Client: How does a small helical binder fit a site that mixes aromatic rings with histidines and charged side chains, many of them on loops? The target is a cupin type-2 domain-containing protein from unclassified Acidobacteriota.

Target sequence: MVDVTIKRFDELESYHGQFLYASRGLGVTAWGMNVLKLPPNWPDYPDHDHAKEGQEEAYVVLQGRARLSAGGESWDLVPGTLVRVGANQKRKIVPGPEGVTILALGGTPGKAYEPPTRSKSAK

Starting minibinder, 90 residues: GKVKKLKKLIEDLYEELNDEEAFVFADLLDKFKKKAKKDPKNAVKYFKEVLDKFEKRFGKDFKGLEAIEKFVNSHSDKKAKKLILEALGV

Predicted complex (target, then binder):
Amino acid sequence: MVDVTIKRFDELESYHGQFLYASRGLGVTAWGMNVLKLPPNWPDYPDHDHAKEGQEEAYVVLQGRARLSAGGESWDLVPGTLVRVGANQKRKIVPGPEGVTILALGGTPGKAYEPPTRSKSAK
Amino acid sequence: GKVKKLKKLIEDLYEELNDEEAFVFADLLDKFKKKAKKDPKNAVKYFKEVLDKFEKRFGKDFKGLEAIEKFVNSHSDKKAKKLILEALGV
Repeated sequence: MVDVTIKRFDELESYHGQFLYASRGLGVTAWGMNVLKLPPNWPDYPDHDHAKEGQEEAYVVLQGRARLSAGGESWDLVPGTLVRVGANQKRKIVPGPEGVTILALGGTPGKAYEPPTRSKSAK
Repeated sequence: GKVKKLKKLIEDLYEELNDEEAFVFADLLDKFKKKAKKDPKNAVKYFKEVLDKFEKRFGKDFKGLEAIEKFVNSHSDKKAKKLILEALGV
């Protein structure tokens, strides 16, 4: 039996096709993985950090453009941009006028990713 | 003032949320802003619908959500409408 799972974005569970539950859909337990499709002119995606979880994040811009801000600095993100954000760093991503699609990855620094507490699907 | 208090309560809620929860709440607020722009007299109703939909979707208690509900409910509908519209830039 082959231990390979392949899914296209449209085969993933999602919130309105905009927040795609990629790690759940693939059965990945070693890290968190979601695809975010922020629509054009989306109002501020709020500043946040992952200090409670101790979760380091990486972002990969897949399509579109965005502006990242953190600690009083900001950067333009274009397709192919890789970002790492420490767990305690508050950050905000603002999509450009054509929107942005971002692969978001999360894990605990220096450890293998621990599976999340089981969450129940809402019906 | 009261507007700044409501803004702070919303910021506090976001700090409580994980990525999915924050994404959903932000989406619900964006839809609220569009509805309230077209029909501001019903802004309090629409805002309370955001809070109710959010709570029902995740089926858990959020301290920040409760605080927002209490703050809004501590004002007359007329005053709550003004605060909500101003705090959210409608």

Consultant: It has to cover nonpolar surfaces while leaving polar groups with suitable partners. All the structures and outcomes here are computed predictions, plausible but untested by experiment.

The binder starts out relying mainly on helix 2. Its Phe23 lies among target Tyr15, Gln18, Phe19, Leu38 and Tyr45, while its Asp19, Glu20 and Asp27 supply hydrogen bonds. Each variant is compared with the parent sequence, meaning the best design up to that point.

Client: What does Asp77Glu do?

Consultant: It is predicted to be tolerated, with no real gain, so the parent sequence stays. Neither acid at this helix 5 position makes a lasting contact with the target. The pose shifts, and target Tyr45 trades its contacts with binder Asp19 and Phe23 for ones with Tyr14 and Ala26.

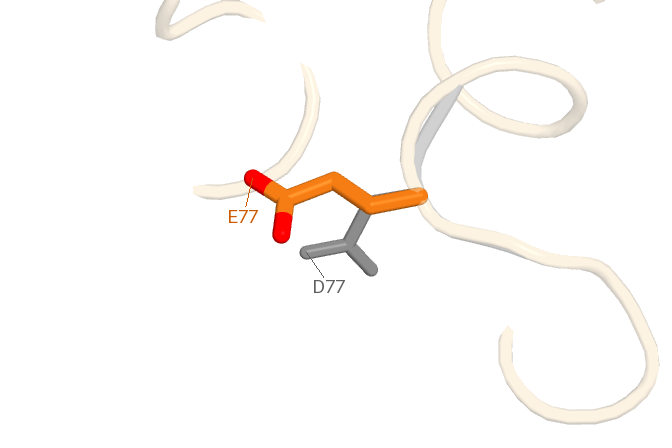
Asp77Glu, with the old binder overlaid on the new pose, the old side chain gray and the new one orange; target residues, blue in close-ups, are too distant to appear. In every panel, a dashed line is a polar contact in that particular model; only those that persist from model to model count as bonds in the text.

Client: And reversing a charge on helix 2, with Asp19Arg?

Consultant: Predicted affinity holds about level, and Asp19 stays. The aspartate hydrogen-bonds to target Tyr45, His48 and His50, but sits near the like charge of target Glu57. Arginine gives up those bonds for a salt bridge to Glu57, a hydrogen bond to target Tyr59 and contact with target Leu36. The two arrangements seem to be worth about the same.

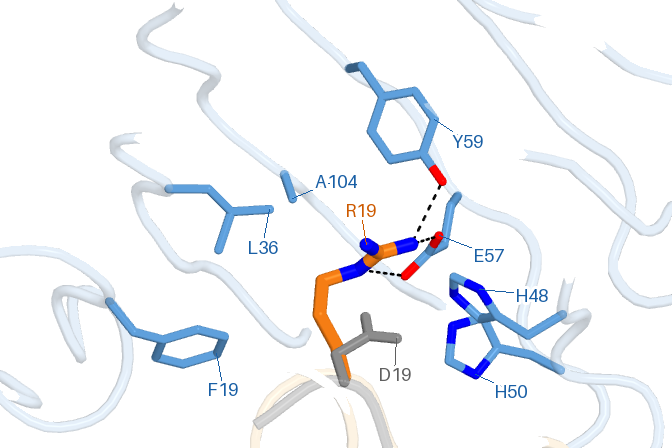
Asp19Arg among target Phe19, Leu36, His48, His50, Glu57 and Tyr59.

Client: What about Glu15Ser, on helix 1?

Consultant: The mutation is predicted to be tolerated, though it is not adopted here. Serine loses the glutamate's salt bridge to target Lys90, and binder Asp19 loses its backbone hydrogen bond with target Tyr45. The bridge apparently adds little, as is common where water competes for both charges.

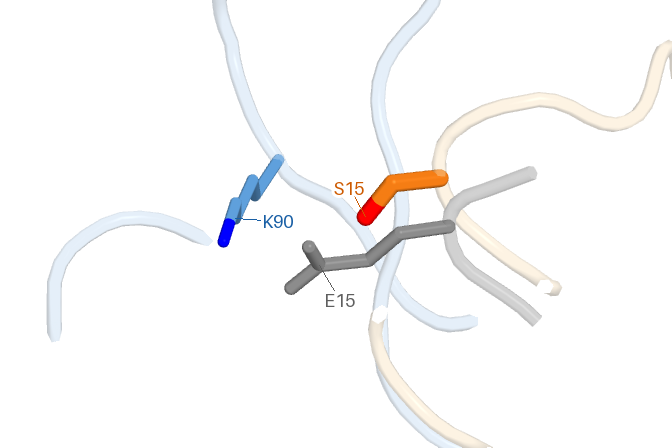
Glu15Ser beside target Lys90.

Client: Suppose Glu15Ser comes with Asp30Ser and Leu88Met.

Consultant: Predicted affinity rises, and all three enter the parent sequence. On helix 2, Asp30 rests against target Pro43, whereas Ser30 hydrogen-bonds to target Trp42. The pose shifts, bringing target Asp44 against binder Ala26 and into a salt bridge with binder Lys33, while binder Asp19 and Asp27 shed some contacts. Removing an acid near Asp44 may help. Still, although Met88 on helix 5 has no stable target contact, this variant cannot assign credit to any one mutation.

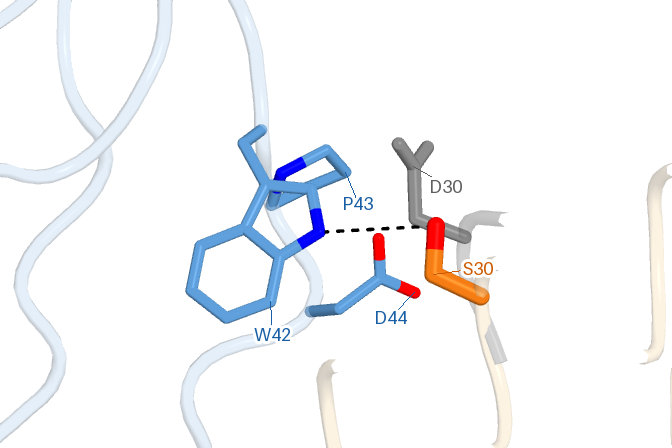
Asp30Ser with target Trp42, Pro43 and Asp44.

Client: How does Phe23Ala fare?

Consultant: It is predicted to be severely damaging, so Phe23 stays. In the parent sequence, this ring reaches from helix 2 to target Tyr15, Gln18, Phe19, Leu38, Trp42 and Tyr45. Alanine reaches only Phe19, probably leaving a largely aromatic pocket unfilled. New hydrogen bonds from elsewhere on the binder to target His16 and His48 do not make up for it.

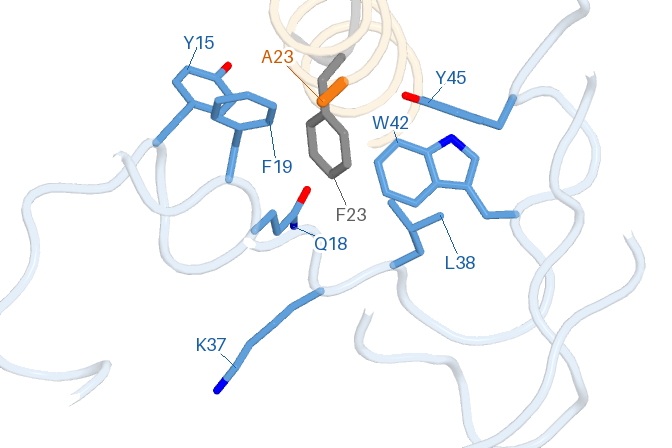
Phe23Ala among target Tyr15, Gln18, Phe19, Leu38, Trp42 and Tyr45.

Client: What happens with Ala26Met, Lys56Asp and Arg57Ser together?

Consultant: They are expected to reduce affinity, and none is kept. On helix 2, Met26 meets target Trp42, Pro43 and Tyr45, but binder Ser30 loses its bond to Trp42 and binder Lys33 its bridge to target Asp44. On helix 3, Ser57 gives up arginine's contact with target Tyr15 and hydrogen bond to target Tyr21, while position 56 has no steady partner either way. Crowding at 26 or the losses at 57 could each be responsible.

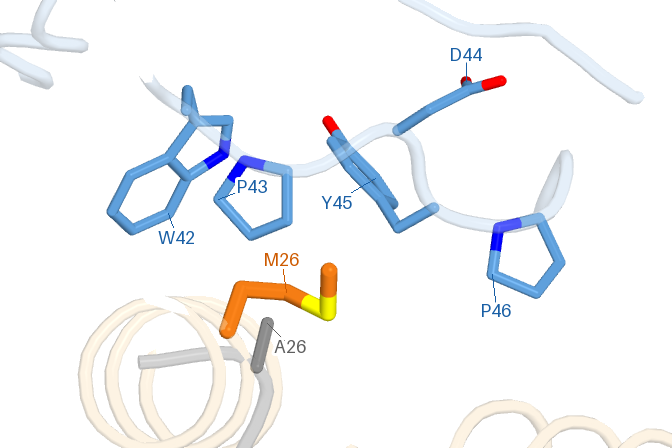
Ala26Met beside target Trp42, Pro43, Asp44 and Tyr45.

Client: And Ala22Ile?

Consultant: That is predicted to be advantageous, and it joins the parent sequence. Alanine on helix 2 touches only target Pro46, while isoleucine also reaches Tyr45 and His48. The branched hydrocarbon plausibly fills spare room against these rings. Helix 1 gains contacts too, with binder Glu11 pairing with target Lys90, and binder Ser15 meeting target Asp49 and Lys52.

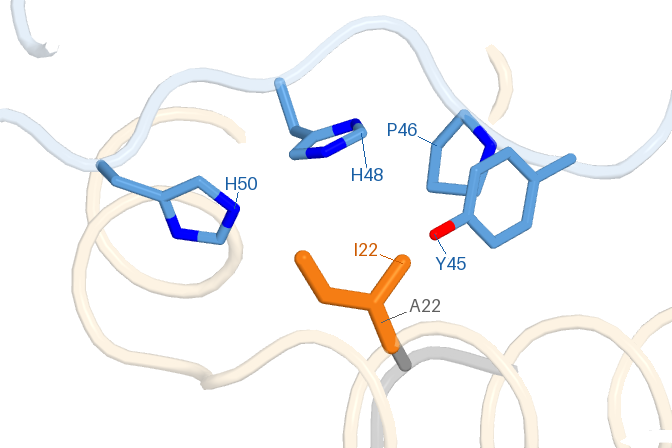
Ala22Ile with target Tyr45, Pro46, His48 and His50.

Client: What of Tyr14Phe, Ile22Leu and Phe62Glu in one variant?

Consultant: Predicted affinity falls, so the parent sequence stands. Phe14 on helix 1 still lies against target Pro46, and Leu22 has the same partners as isoleucine. At loop position 62, a ring resting on target Arg118 gives way to a salt bridge with it. Binder Glu11 and Ser15 lose their contacts, though binder Glu16 pairs with target Lys52. A different fit at 22 or the missing ring at 62 might matter, but the effects cannot be separated.

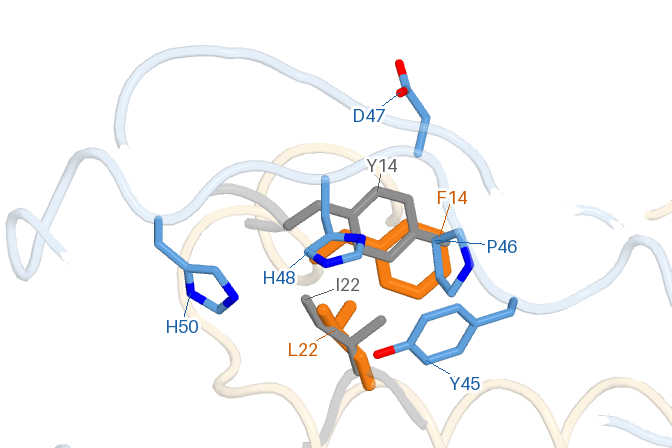
Ile22Leu and Tyr14Phe near target Tyr45, Pro46 and His48.

Client: How about Tyr14His, Glu16Gln and Phe23Gly?

Consultant: This set is expected to reduce affinity greatly and is left behind. No reliable bound arrangement emerges, so there are no new contacts to describe. In the parent sequence, Tyr14 touches target Pro46 and Glu16 only grazes target Lys52 and Arg118. Given Phe23Ala, the missing Phe23 ring is the likeliest cause, and glycine may also loosen helix 2.

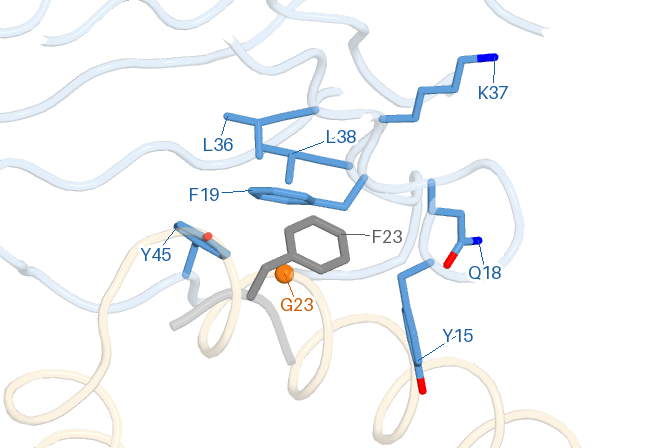
Phe23Gly with target Tyr15, Phe19, Leu36, Leu38 and Tyr45.

Client: What does Arg57Tyr do on helix 3?

Consultant: Predicted affinity barely moves, and arginine remains. Tyrosine preserves the contact with target Tyr15 but drops the hydrogen bond to target Tyr21, and the contacts of binder Glu11 and Ser15 disappear. That suggests none of these lost interactions is essential.

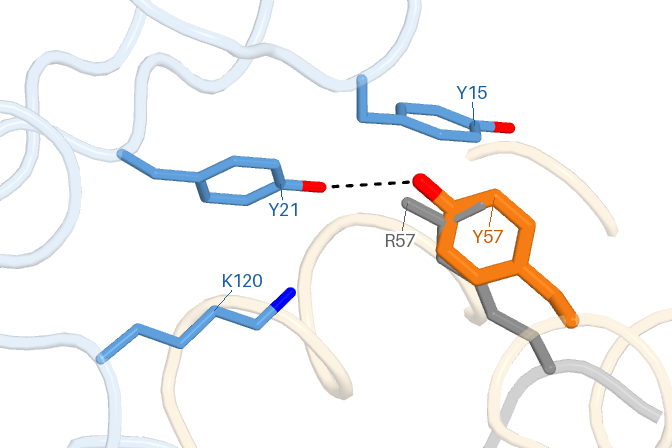
Arg57Tyr beside target Tyr15, Tyr21 and Lys120.

Client: And Glu21Pro?

Consultant: It is predicted to be damaging, so Glu21 is retained. The glutamate, early in helix 2, forms a salt bridge with target Arg118, whereas proline finds no steady partner. Binder Glu11 and Ser15 also disengage. The cost could come from the missing charge pair or from proline's constraint on the backbone.

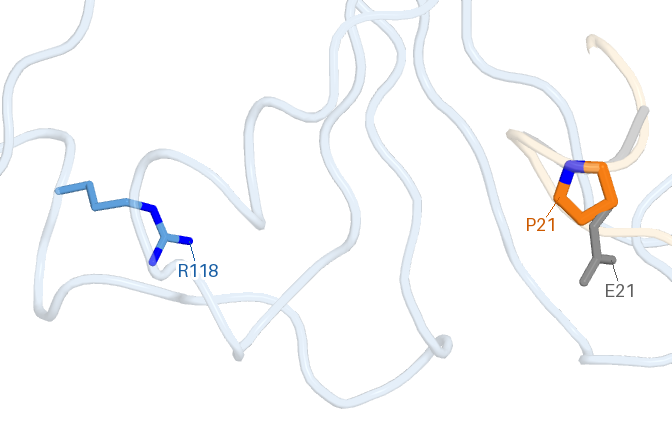
Glu21Pro beside target Arg118.

Client: What comes of Asp27Asn?

Consultant: Predicted affinity falls, and the aspartate stays. On helix 2, Asp27 both touches target Tyr15 and hydrogen-bonds to it. Asparagine keeps the contact and adds one with target Trp42, but loses the bond. A carboxylate is probably a better acceptor for the tyrosine hydroxyl than a neutral amide of similar size.

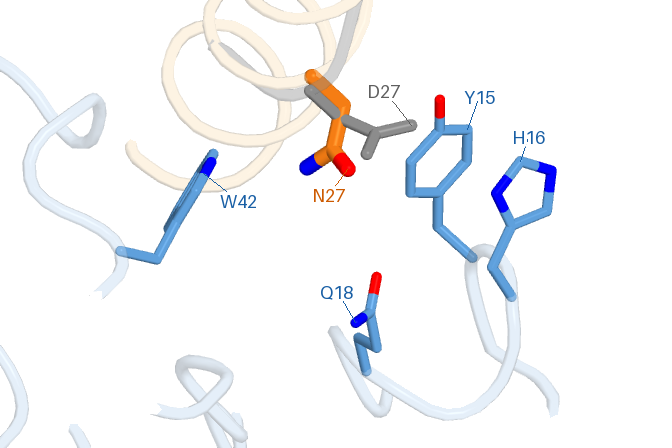
Asp27Asn with target Tyr15, His16, Gln18 and Trp42.

Client: How does Phe62Trp compare?

Consultant: It is predicted to be tolerated, without enough benefit to replace Phe62. Either ring at this loop position lies against target Arg118. Aromatic faces generally suit arginine, and the larger one picks up no further partner.

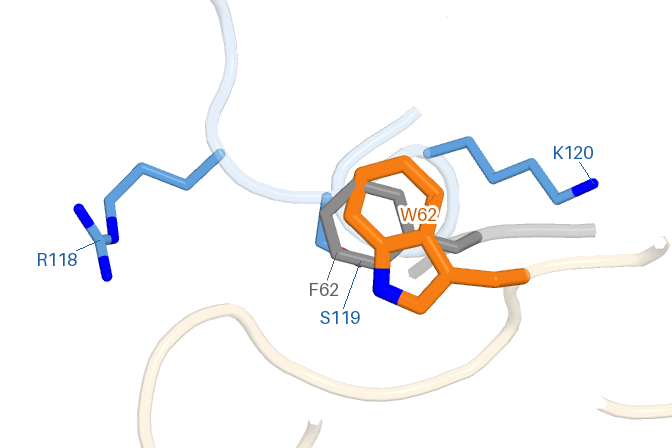
Phe62Trp near target Arg118, Ser119 and Lys120.

Client: What about Leu17Glu, in the loop before helix 2?

Consultant: This mutation is expected to reduce affinity and is not kept. Leucine only brushes target His50, while glutamate presses against target Glu53, where the two negative charges probably repel. Binder Ile22 also loses touch with target Tyr45, and new helix 1 contacts with target Asp49 and Lys52 do not compensate.

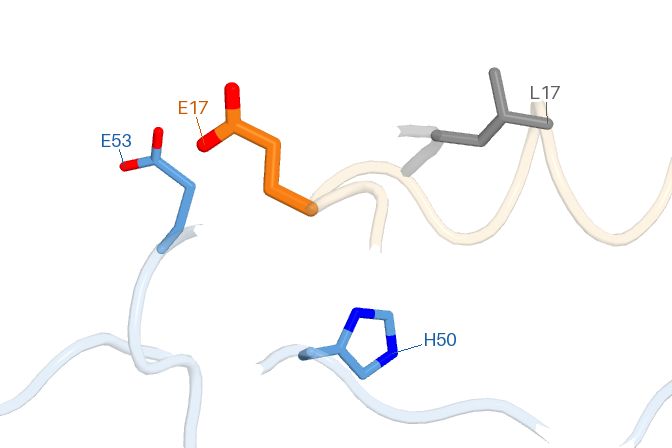
Leu17Glu near target His50 and Glu53, with the old binder overlaid on the new pose.

Client: And Ala26Glu, on helix 2?

Consultant: Predicted affinity falls steeply, so Ala26 stays. Alanine sits against target Trp42 and Tyr45. Glutamate keeps both contacts and even hydrogen-bonds to Trp42, while binder Glu11 and Ser15 lose their partners. One hydrogen bond is probably poor payment for wedging a longer, charged side chain against those rings and stripping away its water.

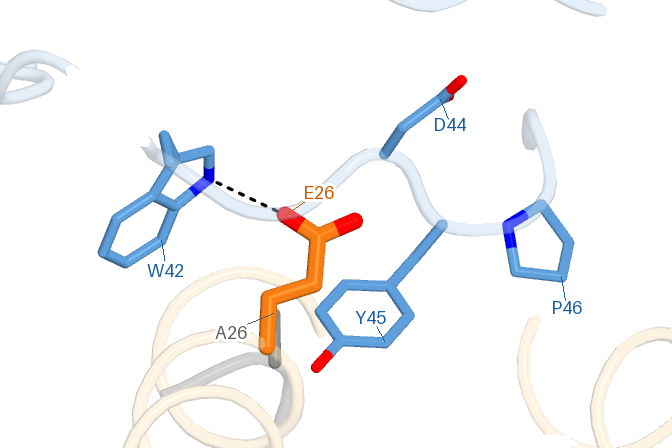
Ala26Glu among target Trp42, Asp44, Tyr45 and Pro46.

Client: What does Glu86Lys do?

Consultant: It is expected to enhance affinity, and the parent sequence takes it up. Neither residue at this helix 5 position holds a contact with the target. Elsewhere, binder Asp19 gains a hydrogen bond to target Gln55 and binder Lys33 settles against target Asp44, while Ser15 of the binder lets go. A long-range charge effect is possible, but the contacts offer no direct explanation.

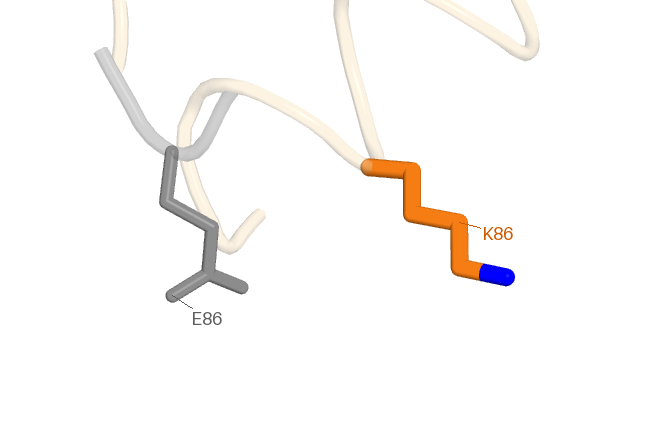
Glu86Lys, with the old binder overlaid on the new pose and no target residue near enough to draw.

Client: How about Tyr14Ile?

Consultant: Predicted affinity is essentially unchanged, and tyrosine is retained. Both side chains reach from helix 1 to target Pro46, and binder Ala26 regains contact with target Tyr45. The proline appears content with a nonpolar neighbour, aromatic or not.

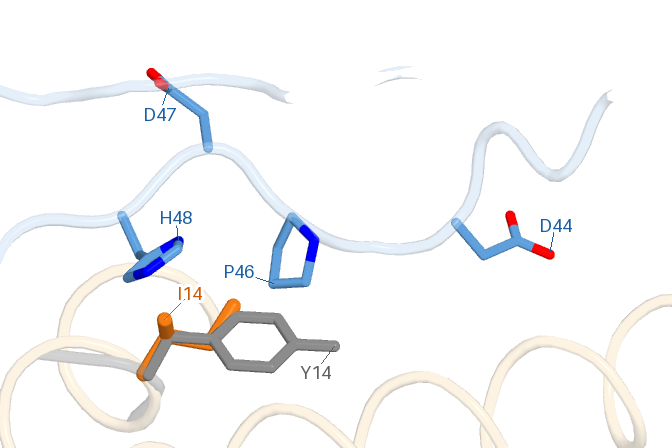
Tyr14Ile near target Asp44, Pro46, Asp47 and His48.

Client: And Ala26Leu?

Consultant: It is predicted to be highly damaging and is not carried forward. Alanine in this parent sequence touches target Trp42, and leucine extends to Tyr45 and Pro46 as well. However, binder Phe23 loses Tyr45, and the hydrogen bonds from binder Ser30 to target Trp42 and from binder Asp19 to target Gln55 break. Since leucine is uncharged, bulk looks like the problem it shares with glutamate, and perhaps methionine.

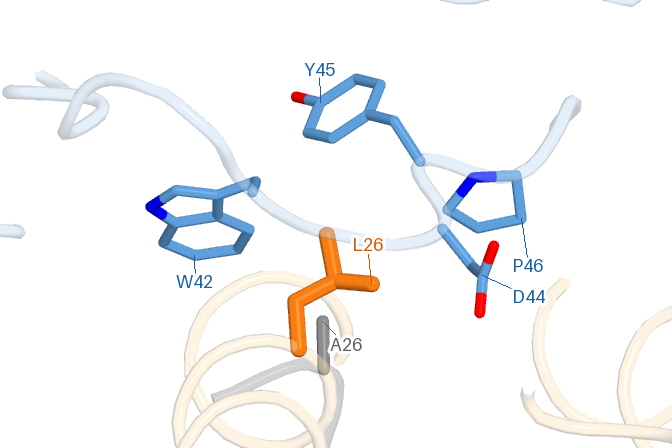
Ala26Leu among target Trp42, Asp44, Tyr45 and Pro46.

Client: What happens with Glu16Met?

Consultant: The mutation is predicted to be tolerated, leaving the parent sequence as it is. Glutamate on helix 1 skims target Lys52 and Arg118, and methionine skims only Lys52. The position seems too peripheral for its charge to matter much.

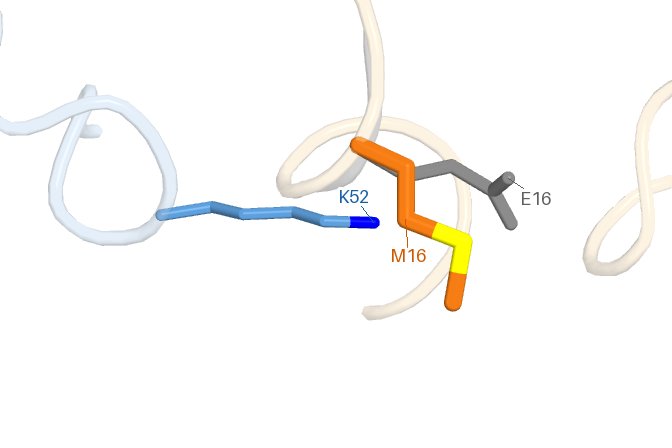
Glu16Met beside target Lys52.

Client: Which design comes out best overall?

Consultant: The one carrying Glu15Ser, Ala22Ile, Asp30Ser, Glu86Lys and Leu88Met. Its predicted affinity is far above that of the starting design, and its interface is modelled with confidence.

Its sequence is: GKVKKLKKLIEDLYSELNDEEIFVFADLLSKFKKKAKKDPKNAVKYFKEVLDKFEKRFGKDFKGLEAIEKFVNSHSDKKAKKLILKAMGV

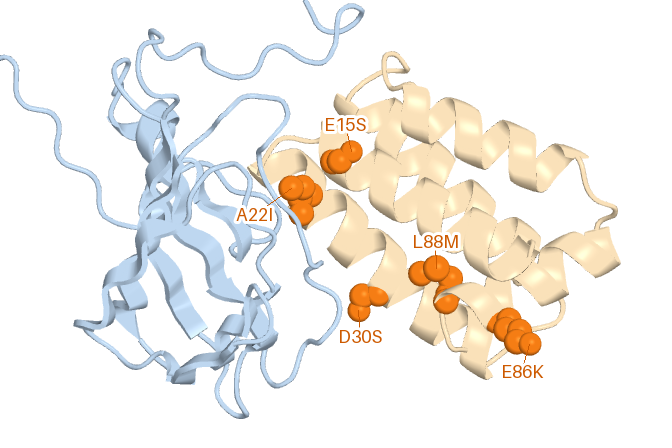
The whole final complex, with the target pale blue, the binder pale orange and side chains that differ from the start as orange spheres.

Client: So what does this target want from a binder?

Consultant: The predictions favor a helix with side chains sized to the target's rings. That means a large aromatic residue at binder position 23, as with phenylalanine among target Tyr15, Phe19, Trp42 and Tyr45. It also means isoleucine at 22, against target Tyr45, Pro46 and His48, and a small alanine at 26, beside target Trp42.

Around that core, they favor binder Asp27 for its hydrogen bond to target Tyr15, and binder Glu21 opposite target Arg118. The binder's Ser30 and Lys33 engage the target loop at Trp42 and Asp44, though their separate worth is unknown, and its Lys86 is favored without a direct contact. There is more latitude at binder positions 14, 16, 19, 57 and 62, each of which accepts a single substitution with little predicted change.

The predictions argue against shrinking binder residue 23, enlarging 26, replacing the acid at 27 with an amide, putting proline at 21, or placing an acid at 17 next to target Glu53. As position 26 shows, a side chain can touch more of the target and still lower predicted affinity.